The target is the Nose resistant-to-fluoxetine protein N-terminal domain-containing protein from Macrosiphini.

Target sequence: MTDSNIMLTIFLMTSVLAVYSQSNFQSQLWVTKILSDALDEYTPDGGIVCKRHGLEYREGLRDLKLWAIQMYDASSKFPTGILAGRSFDFGNFDECLKTVTTDLELSPQYCIISIRFLPTAKLYPNYNNITPSNLNPTDSVWESTKNDSGLMKIQRNEINTALCVPSSCSDSDIQTTLSPKIISAFHKHQLITTVTVNSIYCTTQQELQPPKLLGYRIFW

Starting minibinder: MIEILKEILKIANSSNSDKDSKKLQAFAEMFMKMLENGGDVGEDSAEQMMLMIMHQLRKVLAKKKQ

The two are predicted to dock like this:
């Protein structure tokens, strides 16, 4: 009967759609996408001045103010090449630090932040307990993120990326307000993260002032 | 490039152990780590790191003349 063939066809099509939908609902996001989304949603926060400048920055983005977009545009967006060893994406240092706000007491600061990530045992069992000699990088993304035993080699489970934030925000301010957002975003995907912000990797606009000596102009 | 970074580290290590010298050392060591990784080093990231290092080097050298 043609009705039986029609019903089989409908069943097969609905089964394919169900499998496709189930796959999409169960898909994990790769670390790059998770990080990019979390950083886009981050509003710099901290002490009273840092929080005010963070809110002014967010309002400036909403209104497409040039200075706010410059700070956003200077921040790292979507690091690529993680599994190939490109654990560094530094945005644009000069764009960040040359940003000028006319009527705000907001000046920019460029900070490198470090994000280390690894899977929970639920996502990838035995990640932490396997010696390097047990690695099989061809079979798993997680095996390919483990340390090479060599000195000075960059671990592929670390991303070093840049943020352009108000200089009123200390490294402690950024550390304490950004880390929970990143940790929560990664944890939703069965990933454990450590976020590090250190003032030694932060550069303020004031530090760009030319030195009193002629060397600055010759060097550049 | 590695040899140039080694010279920059000598400058940072021979300076007073102030914040600017420690910062120069930290950036130079990070760039060496980038260059010695067996992975691909992005041209844009290398340029940004070099800008940061040159800026910091200028500050350290200006302090030495004082």
């Amino acid at each position: 009967m043609t009705d039986s063939n029609i019903m089989l066809t409908i069943f097969l099509m609905t089964s394919v759609l169900a499998v496709y939908s189930q796959s999409n609902f169960q898909s994990q996001l790769w670390v790059t996408k998770i990080l990019s989304d979390a950083l886009d949603e981050y509003t710099p926060d901290g002490g009273i001045v840092c929080k005010r400048h963070g809110l002014e920055y967010r309002e400036g983005l909403r209104d497409l103010k040039l200075w706010a977009i410059q700070m956003y545009d200077a921040s790292s967006k979507f690091p690529t090449g993680i599994l190939a060893g490109r654990s560094f994406d530094f945005g644009n240092f000069d764009e960040c630090l040359k940003t000028v706000t006319t009527d705000l007491e907001l000046s920019p600061q460029y900070c490198i932040i470090s994000i280390r990530f690894l899977p929970t045992a639920k996502l990838y069992p035995n990640y932490n307990n396997i010696t390097p000699s047990n690695l099989n990088p061809t079979d798993s993304v997680w095996e390919s993120t483990k340390n090479d035993s060599g000195l000075m080699k960059i671990q592929r489970n670390e991303i070093n990326t840049a943020l352009c934030v108000p200089s009123s925000c200390s490294d402690s301010d950024i550390q304490t307000t950004l880390s929970p957002k990143i940790i929560s975003a990664f944890h939703k995907h069965q990933l454990i993260t450590t976020v590090t912000v250190n003032s030694i990797y932060c550069t303020t606009q004031q530090e760009l002032q030319p030195p009193k000596l002629l060397g600055y102009r010759i060097f550049w | 490039m590695i040899e140039i970074l080694k010279e920059i580290l000598k400058i940072a290590n021979s300076s007073n152990s102030d914040k600017d010298s420690k910062k120069l050392q930290a950036f130079a060591e990070m760039f060496m780590k980038m260059l010695e990784n067996g992975g691909d080093v992005g041209e844009d990231s290398a340029e940004q790191m070099m800008l940061m290092i040159m800026h910091q080097l200028r500050k350290v050298l200006a302090k030495k003349k004082q």

All structures and binding effects described here are computed, not measured.

Problem: How does Lys23Pro/Ala26Val, in the binder's second helix, affect the starting design?

Solution: The pair is predicted to be very damaging and is dropped. Lys23 forms a salt bridge with the target's Glu207 and hydrogen bonds to Thr203 and the Cys202 backbone. Proline loses these and may also strain the helix. Val26 keeps alanine's contacts with target Ile200 and Tyr201, making proline the likelier cause.

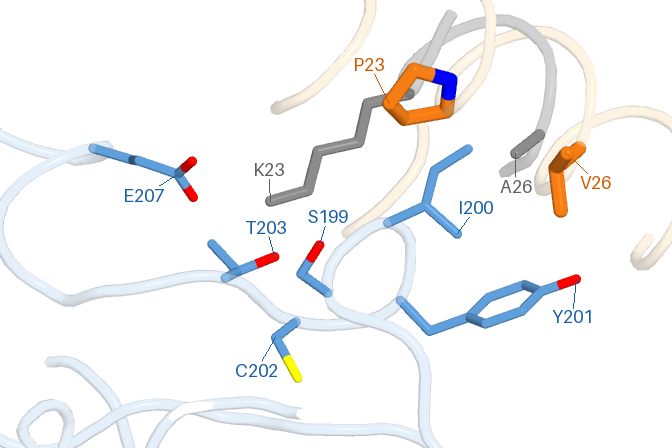
Lys23Pro/Ala26Val near target Ile200, Tyr201 and Glu207, with old side chains gray, new ones orange and target residues blue. In every panel, a dashed line is a polar contact in that particular model; only those that persist from model to model count as bonds in the text.

Problem: What comes of Ser45Lys/Gln48Thr/Met52Val/Ala62Tyr in the third helix?

Solution: The variant ranks lower, so the starting design stays. Thr48 loses glutamine's hydrogen bond to the target's Phe93 backbone, and Val52 gives up methionine's packing against Phe90, Tyr110 and Ile112. Lys45 still bonds to the Phe88 backbone. Tyr62 newly reaches target Pro211 and Tyr216, apparently too little to offset the shorter side chains.

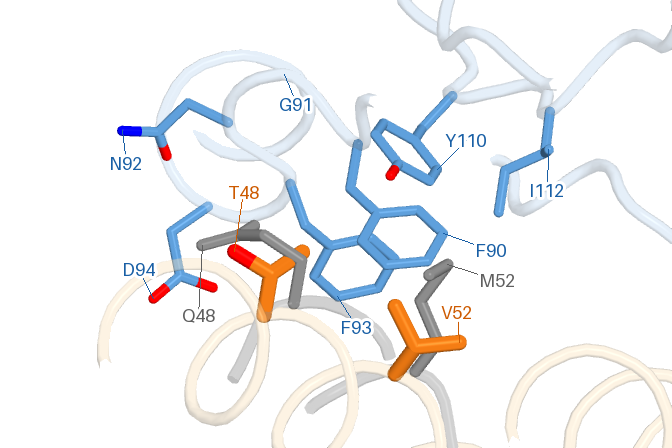
Gln48Thr/Met52Val beside target Phe90, Phe93, Tyr110 and Ile112.

Problem: What does Leu51Lys/Lys59Arg do in the same helix?

Solution: It is predicted to bind better and becomes the best design so far. Leu51 only grazes the target's Asp94, whereas lysine forms a salt bridge with it. Lys59 hardly meets the target, but arginine's branched, hydrogen-rich tip bonds to the backbone of Glu207 and Gln209, and the residue rests against Pro211. Either replacement could supply the gain.

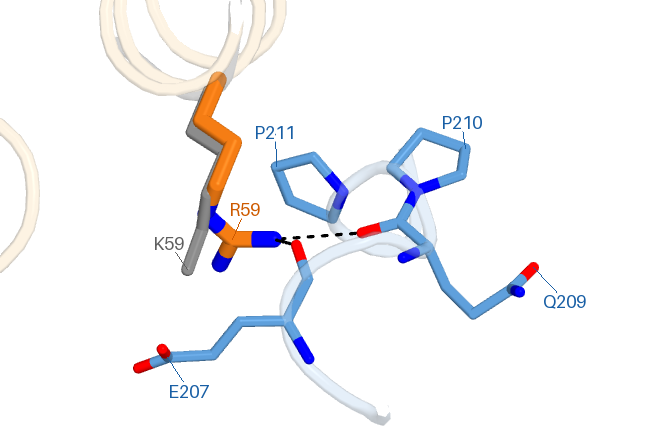
Lys59Arg beside target Glu207, Gln209 and Pro211.

Problem: How does Ser17Pro/Ser45Ala fare?

Solution: This pair ranks higher and is carried forward. Ala45 trades serine's hydrogen bond to the target's Phe88 backbone for nonpolar packing against that residue, which plausibly suits this aromatic patch. Position 17 lies in a binder loop with no lasting target contact before or after, so any contribution from proline is probably indirect.

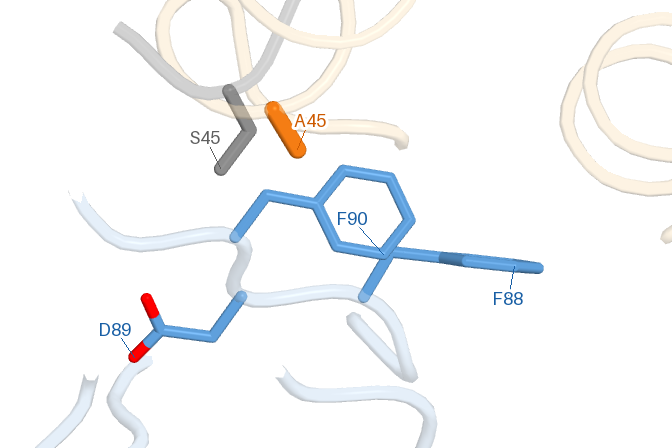
Ser45Ala beside target Phe88 and Phe90.

Problem: What follows from Asn16Arg/Met30Tyr/Lys33Asp/Met52Ile?

Solution: The set is predicted to be advantageous, and all four join the best design so far. In the second helix, Tyr30 retains methionine's contacts with target Ile112 and Tyr201, adds Phe88 and Phe90, and hydrogen bonds to Asn160. A ring with a polar tip seems well matched to this site. Reversing the charge at 33 exchanges a salt bridge with target Glu158 for one with Arg86, which the binder's Asp40 relinquishes. Ile52 keeps only target Phe93 and Tyr110, and Arg16 makes no stable contact. The individual effects cannot be separated.

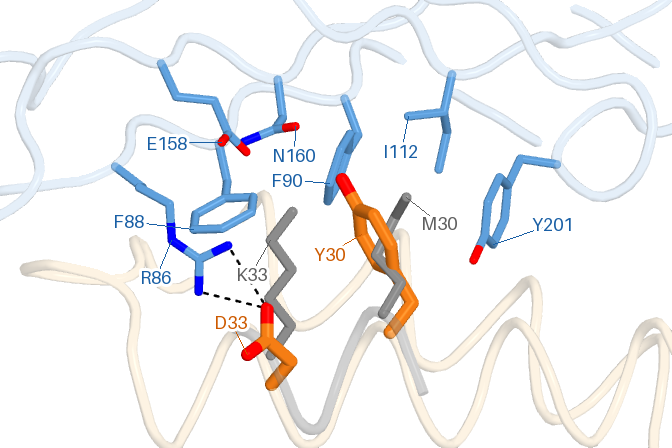
Met30Tyr/Lys33Asp among target Arg86, Phe88, Phe90, Asn160 and Tyr201.

Problem: How does Lys19Gln/Asp33Asn/Val41Tyr/His55Tyr compare?

Solution: It ranks worse and is set aside. Neutral amides remove the salt bridges from Lys19 to target Glu207 and from Asp33 to target Arg86. Tyr55 adds packing against Phe93 and Trp220 but loses histidine's hydrogen bond to the Glu207 backbone. Tyr41, in a loop, touches target Phe88 as valine does. The lost polar contacts may outweigh the added packing.

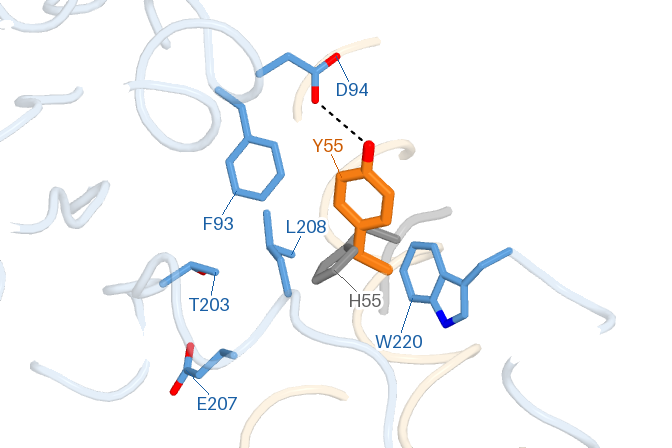
His55Tyr beside target Phe93, Glu207, Leu208 and Trp220.

Problem: What is the effect of Lys19Trp/Met34Trp/Asp40Ile/Gln66Ile?

Solution: Predicted binding is much worse, and none is kept. Trp19 exchanges the salt bridge with target Glu207 for contact with Ser199 and Ile200. Trp34 meets the same Phe88 and Phe90 as methionine, while Ile40 finds no partner. At the binder's end, Ile66 loses glutamine's contacts with target Leu213 and Tyr216. Together, these greasy side chains appear to cost more than they add.

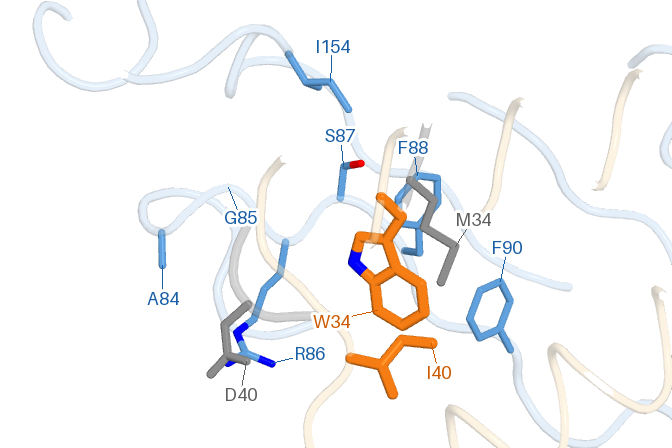
Met34Trp/Asp40Ile near target Arg86, Phe88 and Phe90.

Problem: Where does Phe27Met/Tyr30Leu/Lys51Gln/Ala62Gly rank?

Solution: It ranks far lower and is discarded. Leu30 holds only the target's Tyr201, losing the rest of tyrosine's packing and the Asn160 hydrogen bond. Gln51 lacks the charge for a salt bridge with Asp94, and Gly62 loses contact with Tyr216. Met27 keeps Tyr201 and adds Ile112, so the other three are likelier causes.

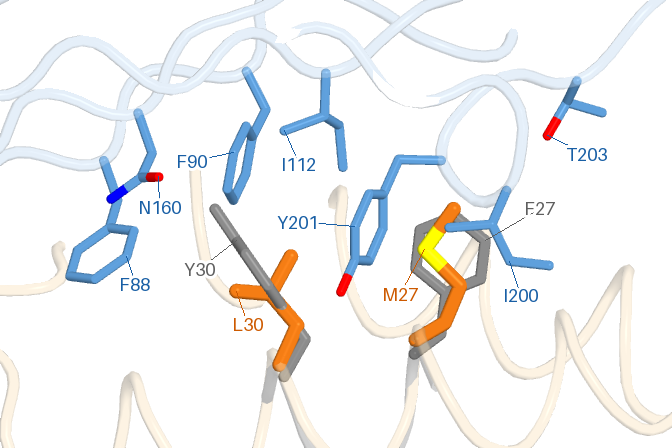
Tyr30Leu/Phe27Met near target Phe88, Ile112, Asn160 and Tyr201.

Problem: What happens with Met34Ala/Lys63Glu?

Solution: The pair is predicted to be tolerated, with no clear gain, and is not adopted. Ala34 keeps target Phe88 but loses Phe90, which the binder's Phe31 now touches, perhaps compensating. In the third helix, Glu63 rests against target Pro211 just as lysine does, suggesting that charge matters little there.

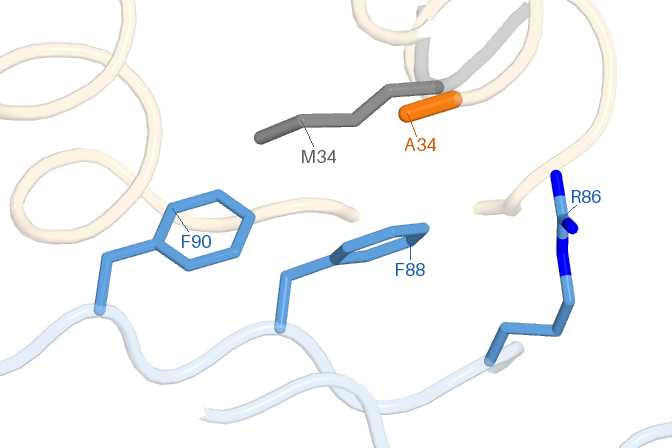
Met34Ala beside target Phe88 and Phe90.

Problem: And Phe27Thr/Met34Ile, both in the second helix?

Solution: This variant is predicted to bind worse and is dropped. Thr27 only brushes the target's Tyr201, against which phenylalanine packs. Ile34 loses target Phe90, and the binder's Tyr30 loses both Phe88 and Phe90. Since Ala34 also gives up Phe90 without a clear penalty, the small, polar threonine is the stronger suspect.

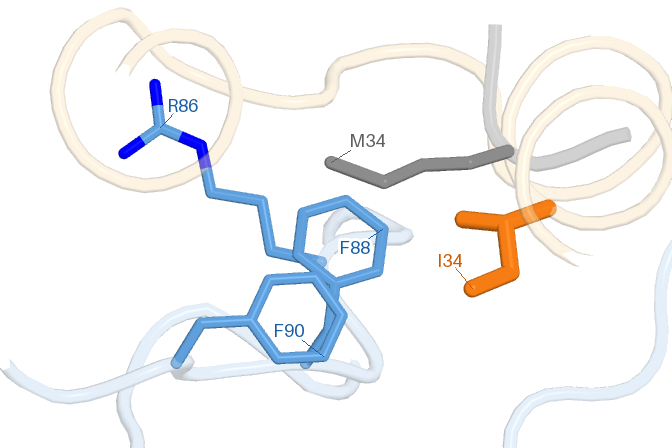
Met34Ile beside target Phe88 and Phe90.

Problem: How does the design respond to Ala26Leu/Tyr30Arg/Ala45Ser/Arg58Tyr?

Solution: It ranks far worse, and the best design so far stands. Arg30 gains a salt bridge with target Glu158 but retains only Phe88 of tyrosine's partners. Ser45 swaps packing for a hydrogen bond to the Phe88 backbone. Leu26 keeps alanine's partners, and Tyr58 reaches target Pro210. The binder shifts position and Asp33 loses target Arg86, possibly because the aromatic patch is less well covered.

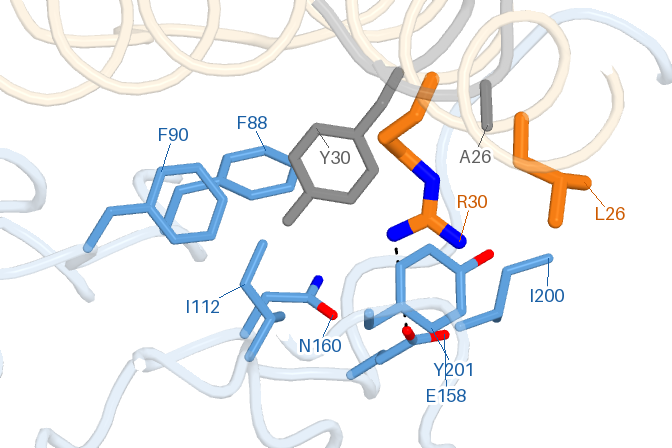
Tyr30Arg/Ala26Leu near target Phe88, Glu158, Ile200 and Tyr201.

Problem: What does this round's Asp33Asn/Arg59Ser bring?

Solution: The pair is predicted to be severely damaging and is left behind. Asn33 loses the salt bridge with target Arg86, and Ser59 seems too short to keep arginine's bonds to the Glu207 and Gln209 backbone. With an anchor gone from each of two helices, the binder settles differently, though either loss could dominate.

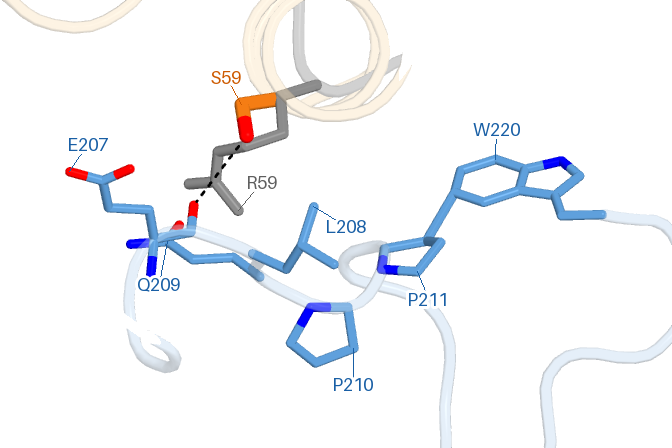
Arg59Ser beside target Glu207, Leu208 and Gln209.

Problem: How does Met32Ile/Glu47Lys perform?

Solution: It ranks about level and is not retained. Neither position, in the second and third helices respectively, has a lasting target contact before or after. Some contacts rearrange elsewhere, including the binder's Tyr30 losing target Phe88 and Phe90, without a clear net effect.

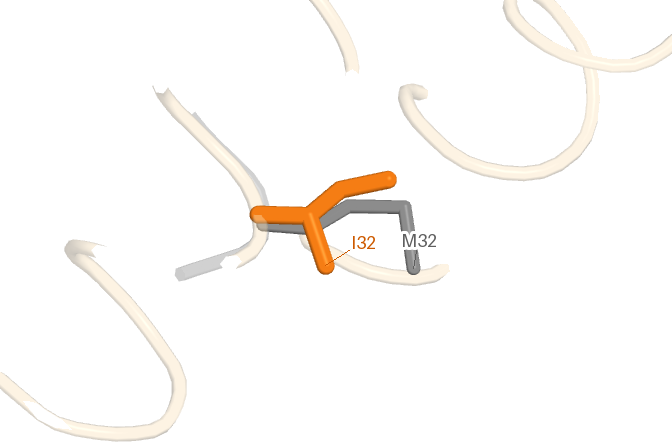
Met32Ile, with no target residue close enough to be drawn.

Problem: What results from Ala45Leu/Gln48Tyr?

Solution: The design is predicted to bind far worse, so both are rejected. Leu45 meets the same target Phe88 and Phe90 as alanine. Tyr48 hydrogen bonds to Asn92 but loses glutamine's Phe90 packing and its bond to the Phe93 backbone. The binder's Asp33, Ile52 and Lys63 also lose contacts, suggesting that the added bulk disturbs the wider fit.

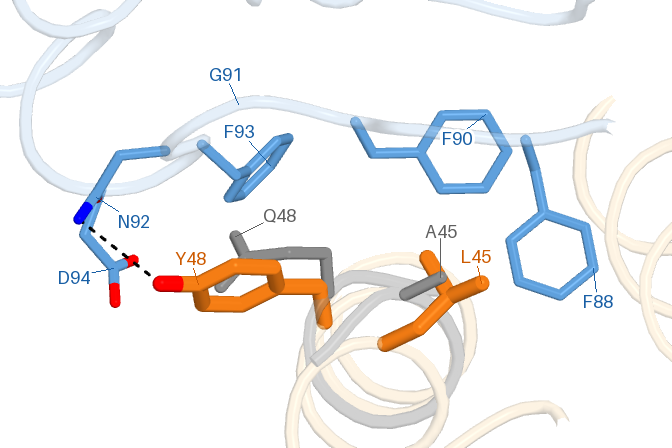
Gln48Tyr/Ala45Leu beside target Phe88, Phe90, Asn92 and Phe93.

Problem: What is the outcome of Ile52Met/Arg59Tyr?

Solution: It ranks lower and is not kept. Met52 regains target Phe90 and Ile112, but Tyr59 merely leans on Leu208, without arginine's backbone hydrogen bonds. The binder's Lys23 and His55 also lose their polar links to target Glu207. As in the Ser59 round, losing arginine is a plausible cause.

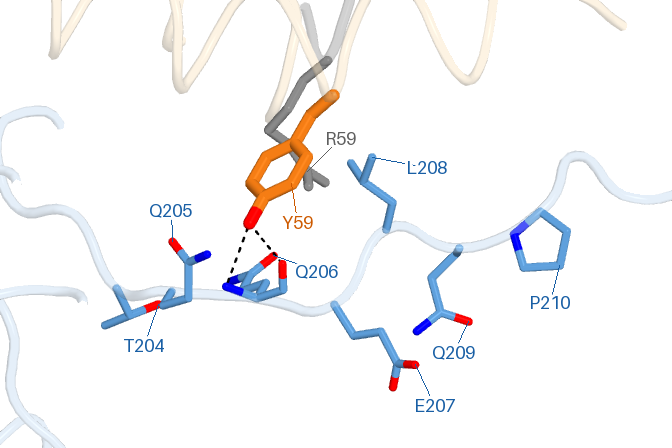
Arg59Tyr beside target Glu207, Leu208 and Gln209.

Problem: What does Phe27Leu/His55Asn change?

Solution: Both together are predicted to be tolerated, and the best design so far remains. Leu27 packs against target Tyr201 as phenylalanine does. Asn55 preserves histidine's contact with Leu208 and its hydrogen bond to the Glu207 backbone. Preserving these roles seems to be enough.

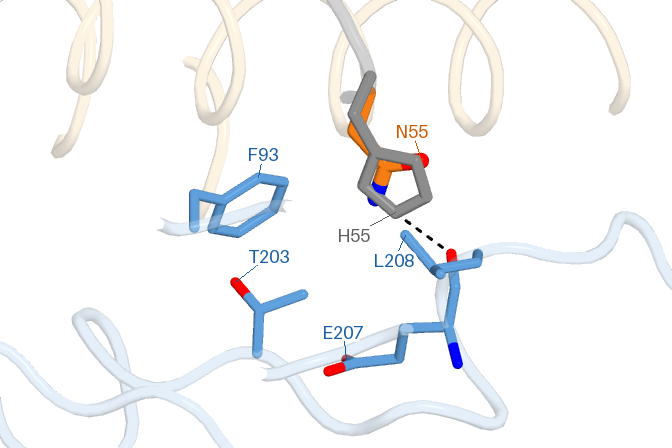
His55Asn beside target Glu207 and Leu208.

The best design overall carries Asn16Arg/Ser17Pro/Met30Tyr/Lys33Asp/Ser45Ala/Leu51Lys/Met52Ile/Lys59Arg. It ranks far higher than the start, and its interface is predicted with confidence.

Final sequence: MIEILKEILKIANSSRPDKDSKKLQAFAEYFMDMLENGGDVGEDAAEQMMKIIMHQLRRVLAKKKQ

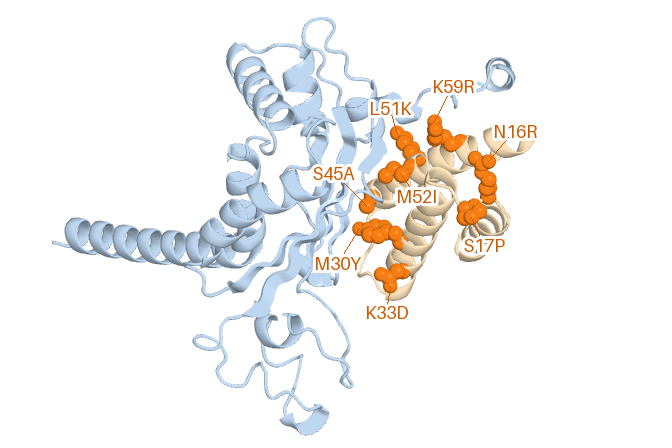
The final complex, with the target pale blue, the binder pale orange and side chains that differ from the start as orange spheres.

The predictions favor two helices covering the target's hydrophobic patch of Phe88, Phe90, Phe93, Ile112 and Tyr201. On the binder, that means tyrosine at 30, phenylalanine or leucine at 27, a small alanine at 45 and a nonpolar residue such as isoleucine at 52. Around the patch they favor matched charges: Asp33 for target Arg86, Lys51 for Asp94, and Lys19 and Lys23 for Glu207. They also favor hydrogen bond donors that reach the target's backbone: Gln48, Arg59, and histidine or asparagine at 55. Binder positions 32, 47 and 63 appear flexible, and 34 accepts alanine.

Every round changes several residues, so these preferences are inferences. The predictions argue against proline at 23, threonine at 27, leucine or arginine at 30, added bulk at 45 and 48 together, and giving up salt bridges or backbone hydrogen bonds for extra hydrophobic contact.